# Designing a minibinder against a nicotinate-nucleotide adenylyltransferase

The target is a probable bacterial nicotinate-nucleotide adenylyltransferase: MKTGILGGTFNPVHVAHLRIAEEVRDTFALDRVLFIPAASPPHKAMEGEVPFETRCAMVRLATADNHAFAVSDMEGGRPGKSYSVDTIRALKEEYPGDEFFFIIGSDSFLDIGSWYDYEAIFASCNLVVAARPGAEAADLLAALPVAITAQFCYYPAEKRLAHRSGYSVYWLAGVPLDISSRSIRGLARLGRSIRYLVPEAVERYINEQRIYAHDG

The starting minibinder is: SISRRERRIMERFGLKSLEEYRETFRAIIAFHRKKYADNDGGYFDDLDDEDMIELFAEYFKSQ

Here is the predicted structure of the unmutated complex.
């Protein structure tokens, strides 16, 4: 199977997350996209206020009506830091026949040289870099750590960097949706409508549980 | 081609080229790690334009 991987805090999951997952699924003819909520969000302010189980519940609600989307809570059972290379290794053990497409944003790709054991990521799966509208595939080559540029062959017509391992990095134009979890949390705190920024089931869940009410 | 986010930040902070934006962003990554010592991968995927502007502003204040 061809399986996309979309990691994130999902606090909350929103329409832009769903749209990019669907865009990647459609573009690469993936059999599914696996949403993997982070156990420890990277933003210190959010760790104590929205539990992992709550964020997983929202993702399950958001993805329930798309048969190609699935949710894994696998990061919730891990002690210590959760590194992307460890998640990929665990997925390859659980689904040994799958070909993985790890989905990240262009700013995260600029940072990829600082990720733990990042060279192993390029050797283990494909990457799909969801670029901002207007960004060119040439920006992808320039974003690679200089030490490893020789490991790739650039195919601009395919929007692809082919790694010597046989896996590739693909450039995909991002979705033109200005939706963020931060702005949704802000609206909810103020009692403002979050309708159409999240799926209806997620909206109802947030309102019924008062997840972001009275707090920021 | 320069994205809307890149254009906003470049204009706000007086960066003259996409190369200068990228060099600055990598310096911010290094500054952030030194200050906060936290990167599990994917950190910047959760950030919106205002989050990014705050990171750039904090960095330039510290210089």
């Amino acid at each position: 199977m061809k399986t996309g991987i979309l990691g994130g805090t999902f606090n909350p999951v929103h329409v832009a997350h769903l749209r990019i997952a669907e865009e990647v699924r459609d573009t690469f003819a993936l059999d599914r996209v696996l949403f993997i909520p982070a156990a420890s969000p990277p933003h210190k302010a959010m760790e104590g206020e929205v539990p992992f189980e709550t964020r997983c519940a929202m993702v399950r609600l958001a993805t329930a009506d798309n048969h190609a989307f699935a949710v894994s809570d696998m990061e919730g059972g891990r002690p210590g830091k959760s590194y992307s290379v460890d998640t990929i290794r665990a997925l390859k053990e659980e689904y040994p026949g799958d070909e993985f497409f790890f989905i990240i944003g262009s700013d995260s790709f600029l940072d990829i040289g600082s990720w733990y054991d990042y060279e192993a990521i390029f050797a283990s799966c494909n990457l799909v870099v969801a670029a901002r509208p207007g960004a060119e595939a040439a920006d992808l080559l320039a974003a690679l750590p200089v030490a490893i540029t020789a490991q790739f062959c650039y195919y601009p017509a395919e929007k692809r960097l082919a790694h010597r391992s046989g896996y590739s990095v693909y450039w995909l134009a991002g979705v033109p949706l200005d939706i963020s979890s931060r702005s949704i949390r802000g609206l909810a705190r103020l009692g403002r409508s979050i309708r159409y920024l999240v799926p209806e089931a997620v909206e109802r869940y947030i309102n019924e549980q008062r997840i972001y009410a009275h707090d920021g | 081609s320069i994205s809307r986010r890149e254009r906003r930040i470049m204009e706000r902070f007086g960066l003259k080229s996409l190369e200068e934006y990228r060099e600055t962003f990598r310096a911010i990554i290094a500054f952030h790690r030194k200050k906060y010592a936290d990167n599990d991968g994917g950190y910047f995927d959760d950030l919106d334009d205002e989050d990014m502007i705050e990171l750039f502003a904090e960095y330039f204040k510290s210089q």

Every structure and effect on binding here is a computed estimate, not a measurement.

## 1. D45N

So, D45N: good idea or bad idea? Bad idea; predicted binding drops. In the binder's long loop, Asp45 rests against the target's Ile104 and hydrogen-bonds to its Ser108 and Gly105 backbone. The variant cannot be placed reliably, but a neutral amide may accept such bonds less well than a carboxylate. The starting design remains our baseline.

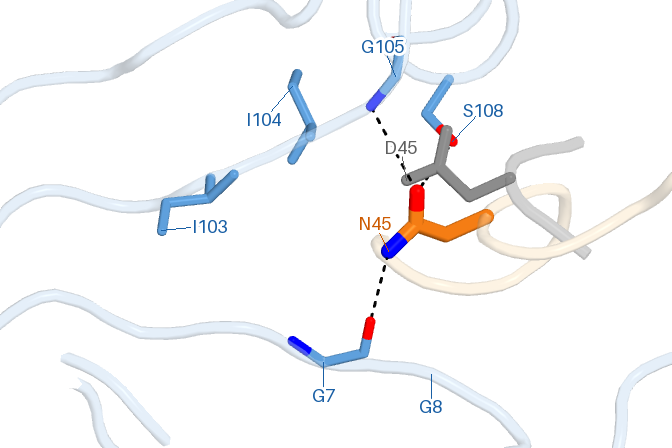
D45N near target Ile104, Gly105 and Ser108, with the old side chain gray, the new one orange and target residues blue. The close-ups each come from a single predicted structure, whose polar contacts are dashed; some don't hold up in repeat predictions, and the text doesn't count them.

## 2. F25D, R33N and M52Y

How would you characterise F25D, R33N and M52Y together? Unfavourable: modelled binding suffers. On binder helix 2, Phe25 lies against target Asp107 and Leu110, while Arg33 bonds to target Asp111 and Ser114. Met52, on helix 3, only grazes target Asp107. No dependable pose emerges. Lost packing or a lost salt bridge could be responsible, but this step cannot separate the substitutions.

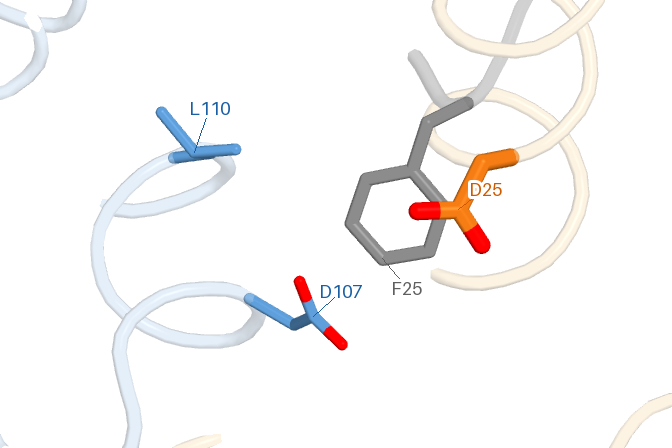
F25D beside target Asp107 and Leu110.

## 3. N39D

Does N39D give better affinity than the baseline has? No, predicted affinity is poorer. The binder's loop residue Asn39 hydrogen-bonds to target Asp111. Aspartate would replace a donor with a like charge, a plausible penalty, although the variant's placement is uncertain.

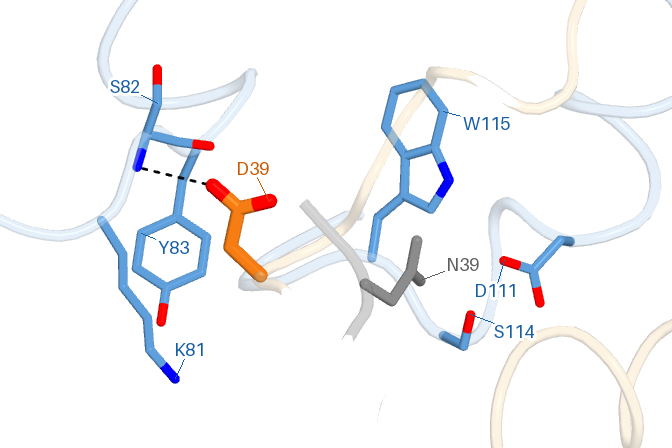
N39D near target Lys81, Asp111, Ser114 and Trp115.

## 4. D40F

Is D40F a good idea? No, computed binding falls. Asp40, in the binder's loop, leans on target Lys81. Phenylalanine may forfeit an attraction to that lysine, but there is no trustworthy pose to check.

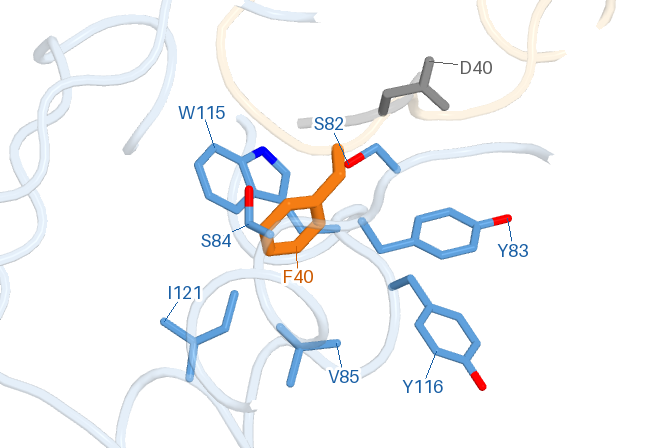
D40F laid onto the earlier design's pose, near target Tyr83, Ser84, Trp115 and Tyr116.

## 5. D51E

What does D51E do to binding? It is predicted to help, and it joins the baseline. On binder helix 3, Asp51 makes a salt bridge with target Arg182; Glu51 keeps only the packing in this model. Elsewhere, binder Arg26 gains a hydrogen bond to the target's Leu110 backbone, and binder Asp49 no longer crowds the like charge of target Asp178. The benefit may therefore be indirect.

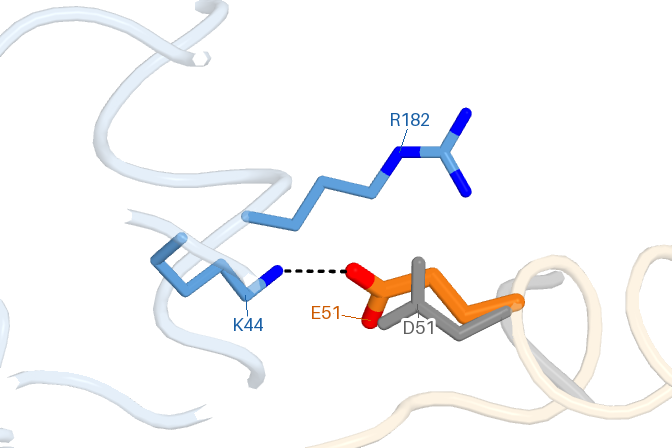
D51E with target Lys44 and Arg182.

## 6. Y43E

Does Y43E beat the new baseline? No, predicted affinity is about equal, so tyrosine stays. Either side chain at this binder loop position rests on target Pro42 and His43, suggesting that the contact needs no aromatic ring. Meanwhile, target Asp178 trades its salt bridge with binder Arg4 for one with Arg5.

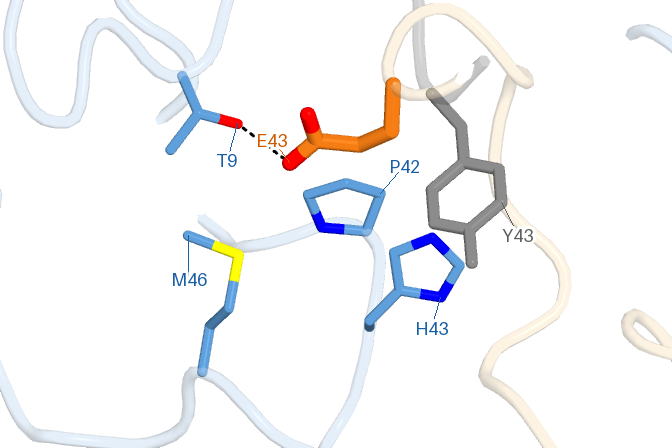
Y43E beside target Thr9, Pro42 and His43.

## 7. D48E

Now D48E: good idea or bad? Bad; expected binding drops. The binder's loop residue Asp48 hydrogen-bonds to target Ser180 and pairs with target Arg182. Glutamate keeps Ser180 and reaches target Ser183, but both it and binder Glu54 lose their salt bridges to Arg182. The added hydrogen bonding apparently does not repay that loss.

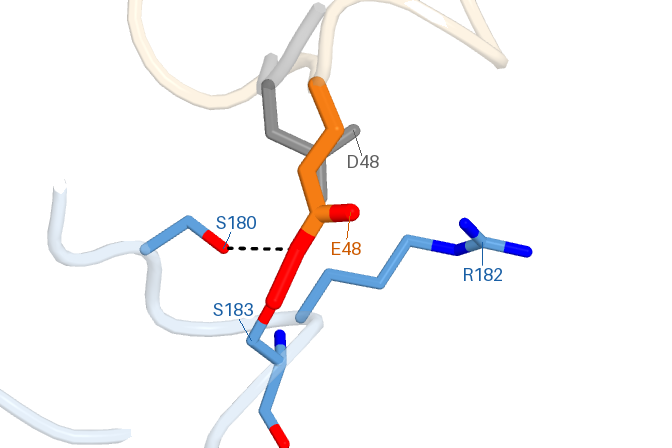
D48E with target Ser180, Arg182 and Ser183.

## 8. F44V

How would you describe the effect of F44V? Favourable: modelled binding improves, and valine is carried forward. In the binder's loop, Phe44 touches target Asp107 and Asp111, whereas Val44 sits against Asp107 and Ser108. A compact side chain may fit this polar surface better. Binder Glu51 also gains a salt bridge with target Arg185.

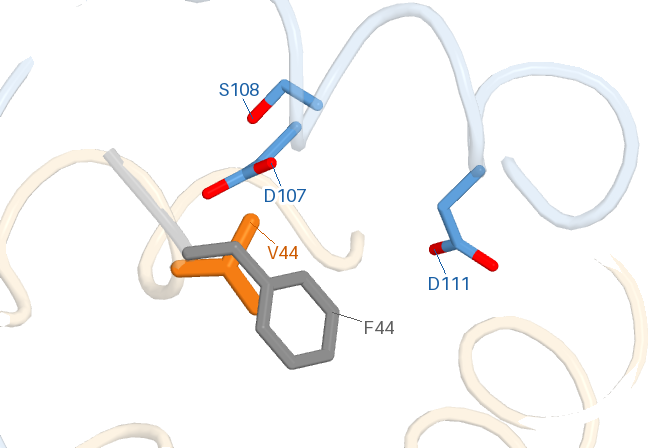
F44V against target Asp107, Ser108 and Asp111.

## 9. D45L

Does D45L improve on the baseline's affinity? No, it is predicted to be far poorer. Binder Leu45 nestles against target Ile104, Gly105 and Ser108, but its side chain cannot make aspartate's hydrogen bonds to the latter two, and the pose shifts. Together with D45N, this suggests that the site wants a carboxylate.

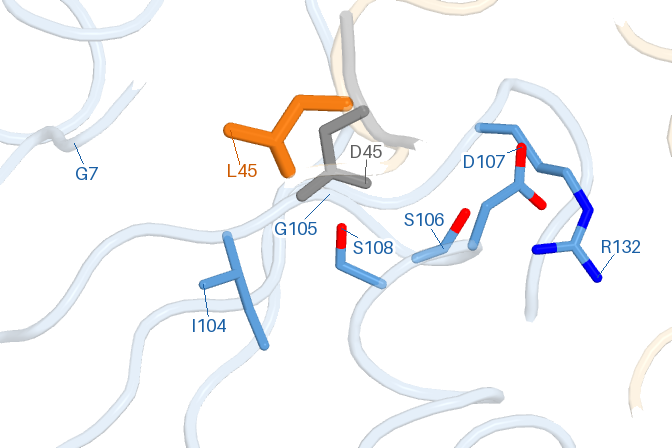
D45L among target Ile104, Gly105 and Ser108.

## 10. L18K

What about L18K, good idea or bad? Good; predicted affinity rises, and the baseline takes the lysine. Leu18, on binder helix 2, has no lasting contact with the target. Lys18 forms a salt bridge with target Asp139, probably extending the interface, while binder Arg22 settles against target Ala142.

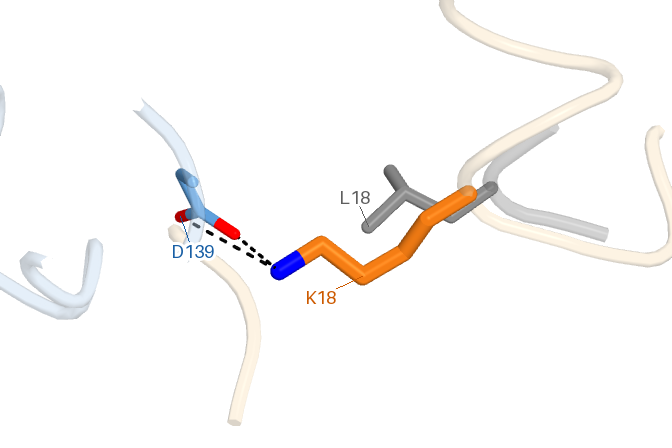
L18K with target Asp139.

## 11. R26M

How does R26M affect binding? Very unfavourably: computed binding suffers greatly. From binder helix 2, Arg26 hydrogen-bonds to the backbone of target Leu110 and Ala143. Methionine lies against target Leu110 and Asp111 but has no side-chain donor for backbone carbonyls, which likely matters here. Binder Ser1 and Arg4 lose polar contacts too.

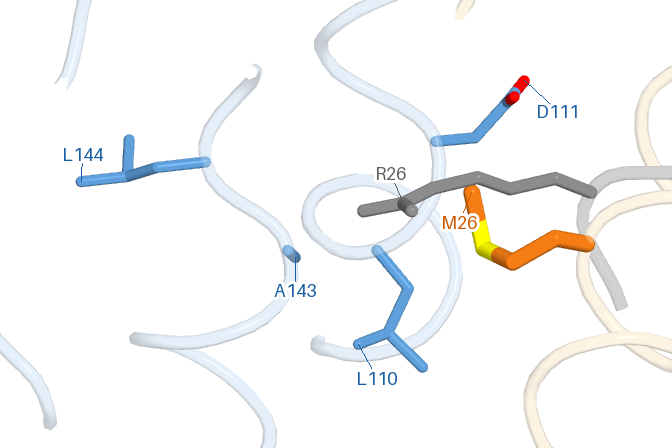
R26M near target Leu110, Asp111 and Ala143.

## 12. A37G, G42L and V44I

Do A37G, G42L and V44I together give better affinity? No, about equal in the prediction, and none is kept. Within the binder's loop, position 37 hardly meets the target either way, Leu42 loses glycine's backbone hydrogen bond to target Ser108, and Ile44 adds contact with target Asp111. The effects may be small, or they may cancel.

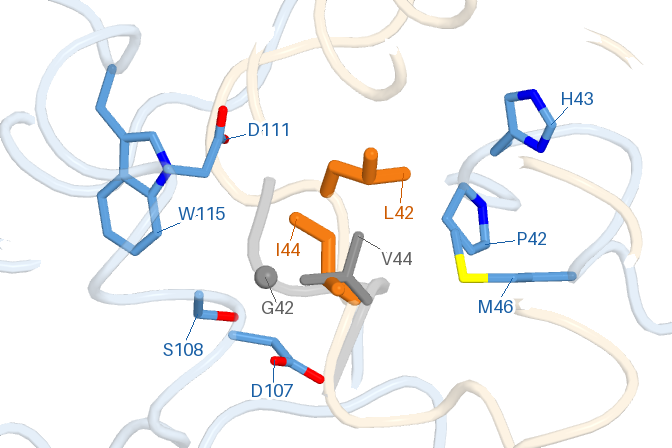
V44I and G42L near target Asp107, Ser108 and Asp111.

## 13. E50L

Is E50L a good move or a bad one? Bad; predicted binding drops sharply. On binder helix 3, both glutamate and leucine merely brush target Arg182, so the local contacts do not explain it. Farther away, binder Arg4 loses its salt bridge to target Asp178, and binder Val44 leaves target Asp107.

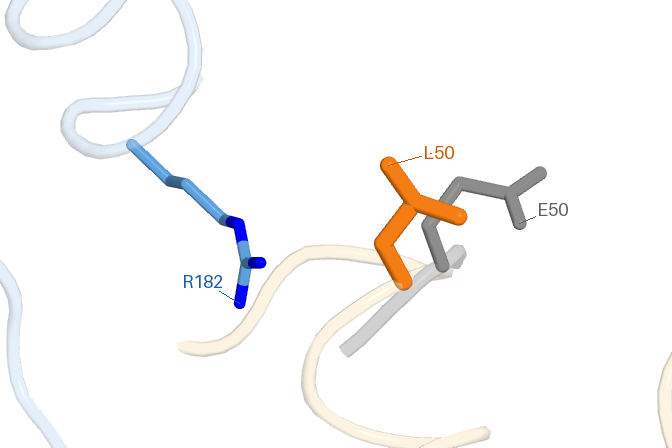
E50L beside target Arg182.

## 14. E51D

What is the effect of E51D? Strongly unfavourable: modelled binding is much weaker. Here either acid at binder position 51 forms a salt bridge with target Arg182, but with aspartate, binder Asp48 loses its own bridge to that arginine. Step 5 also favours glutamate, whose extra reach perhaps lets neighbouring residues sit better.

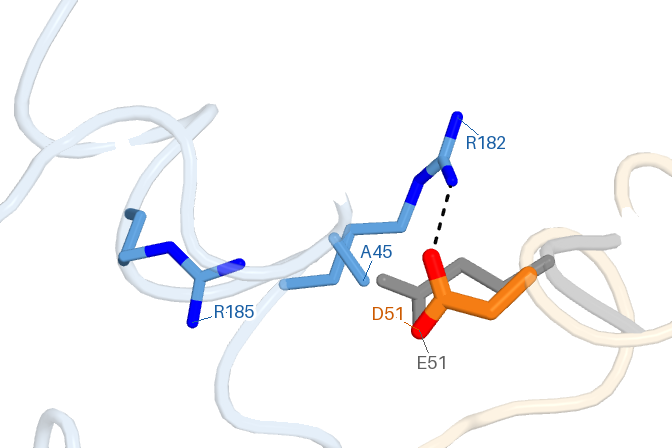
E51D with target Arg182 and Arg185.

## 15. L47F

Does L47F bind better than the baseline? No, expected affinity is far poorer. The binder's loop residue Leu47 only skims target Arg132. Phe47 presses on target His43 and Asp107 and adds backbone hydrogen bonds, but the pose moves, and binder Ser1, Arg4 and Val44 lose contacts. The ring seems to win room at the wider interface's expense.

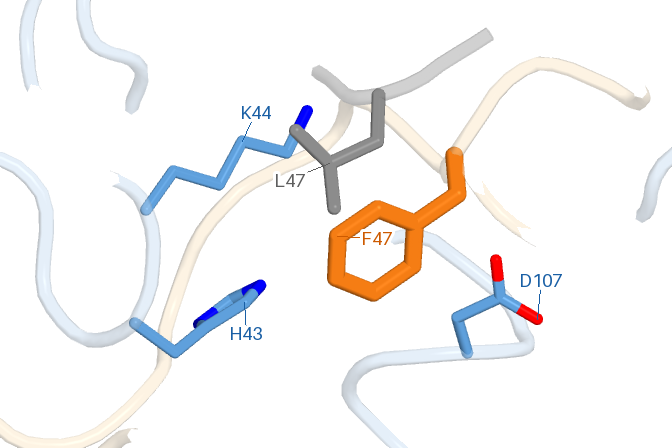
L47F near target His43, Lys44 and Asp107.

## 16. D40F

And D40F on the present baseline: good idea or bad? Bad; predicted binding falls. Binder Asp40 now lies against target Tyr83 and Trp115, hydrogen-bonding to target Ser84 and the Tyr116 backbone. Phe40 gives these up for target Pro42 and His43. As in step 4, a ring appears to be a poor replacement for an acid with polar partners.

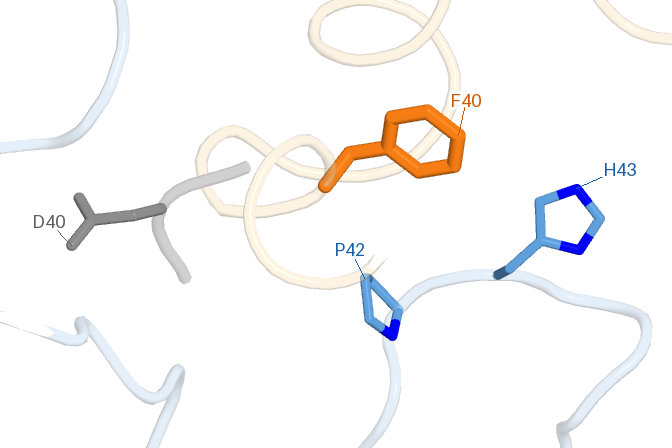
D40F near target Pro42 and His43, with the old binder laid onto the new pose.

## 17. I28V, G41E and Y43E

How would you characterise I28V, G41E and Y43E together? Favourable: computed binding improves, and all three are kept. Position 28, on binder helix 2, makes no stable target contact before or after. In the loop, Gly41 scarcely reaches the target, but Glu41 rests on its Tyr83 and Trp115 and hydrogen-bonds to its Ser84 and Tyr116 backbone, taking over from binder Asp40 as the pose shifts.

Binder Tyr43 has no steady partner in this baseline, whereas Glu43 hydrogen-bonds to target Thr9. The glutamates are plausible contributors, but Y43E alone is neutral in step 6, and no single substitution can take the credit.

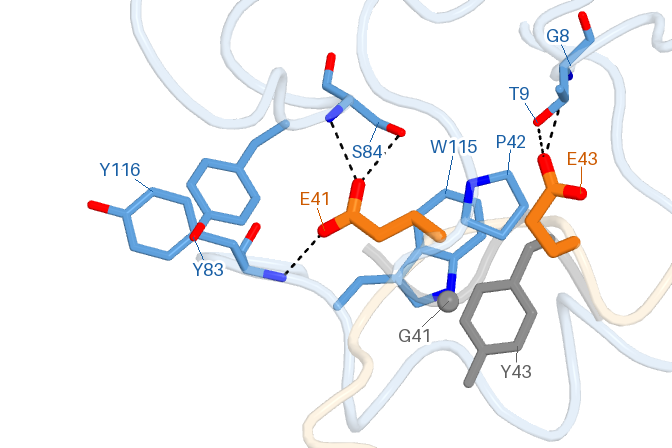
G41E and Y43E with target Thr9, Tyr83, Ser84, Trp115 and Tyr116.

## What the predictions favour

The best design carries L18K, I28V, G41E, Y43E, F44V and D51E. It is predicted to bind far better than the start, with a confidently modelled interface.

Its sequence is: SISRRERRIMERFGLKSKEEYRETFRAVIAFHRKKYADNDEGEVDDLDDEEMIELFAEYFKSQ

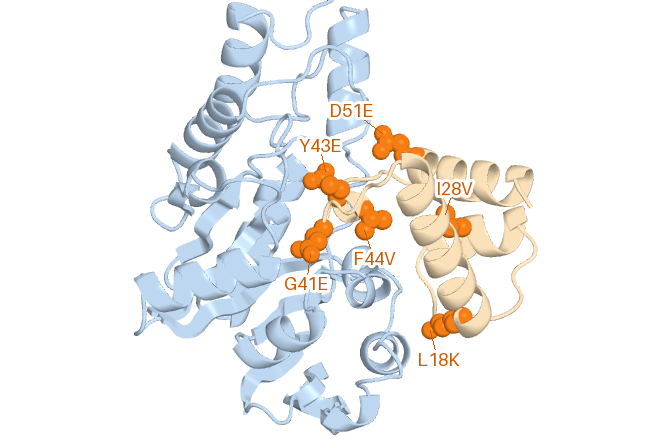
The final complex, with the target pale blue, the binder pale orange and side chains that differ from the start as orange spheres.

The predictions favour an acidic binder loop that accepts hydrogen bonds: Asp45 at target Gly105 and Ser108, Glu41 at target Ser84 and Tyr116, and Glu43 at target Thr9. Binder Asp40 pairs with target Lys81, and compact Val44 sits against target Asp107 and Ser108. Near target Ser180 and Arg182, length matters as well as charge, with aspartate preferred at binder position 48 and glutamate at 51.

Binder helices 1 and 2 supply positive charge: Arg4 and Arg5 for target Asp178, Lys18 for target Glu136 and Asp139, and Arg33 for target Asp111. Binder Phe25 covers target Leu110, while Arg26 donates hydrogen bonds to the target's backbone.

The predictions argue against neutralising binder Asp45, placing an acid at 39, enlarging Leu47 to a ring, or putting hydrophobic side chains at 26, 40 or 50. On this target, new packing seldom appears to repay the loss of a well-placed polar bond.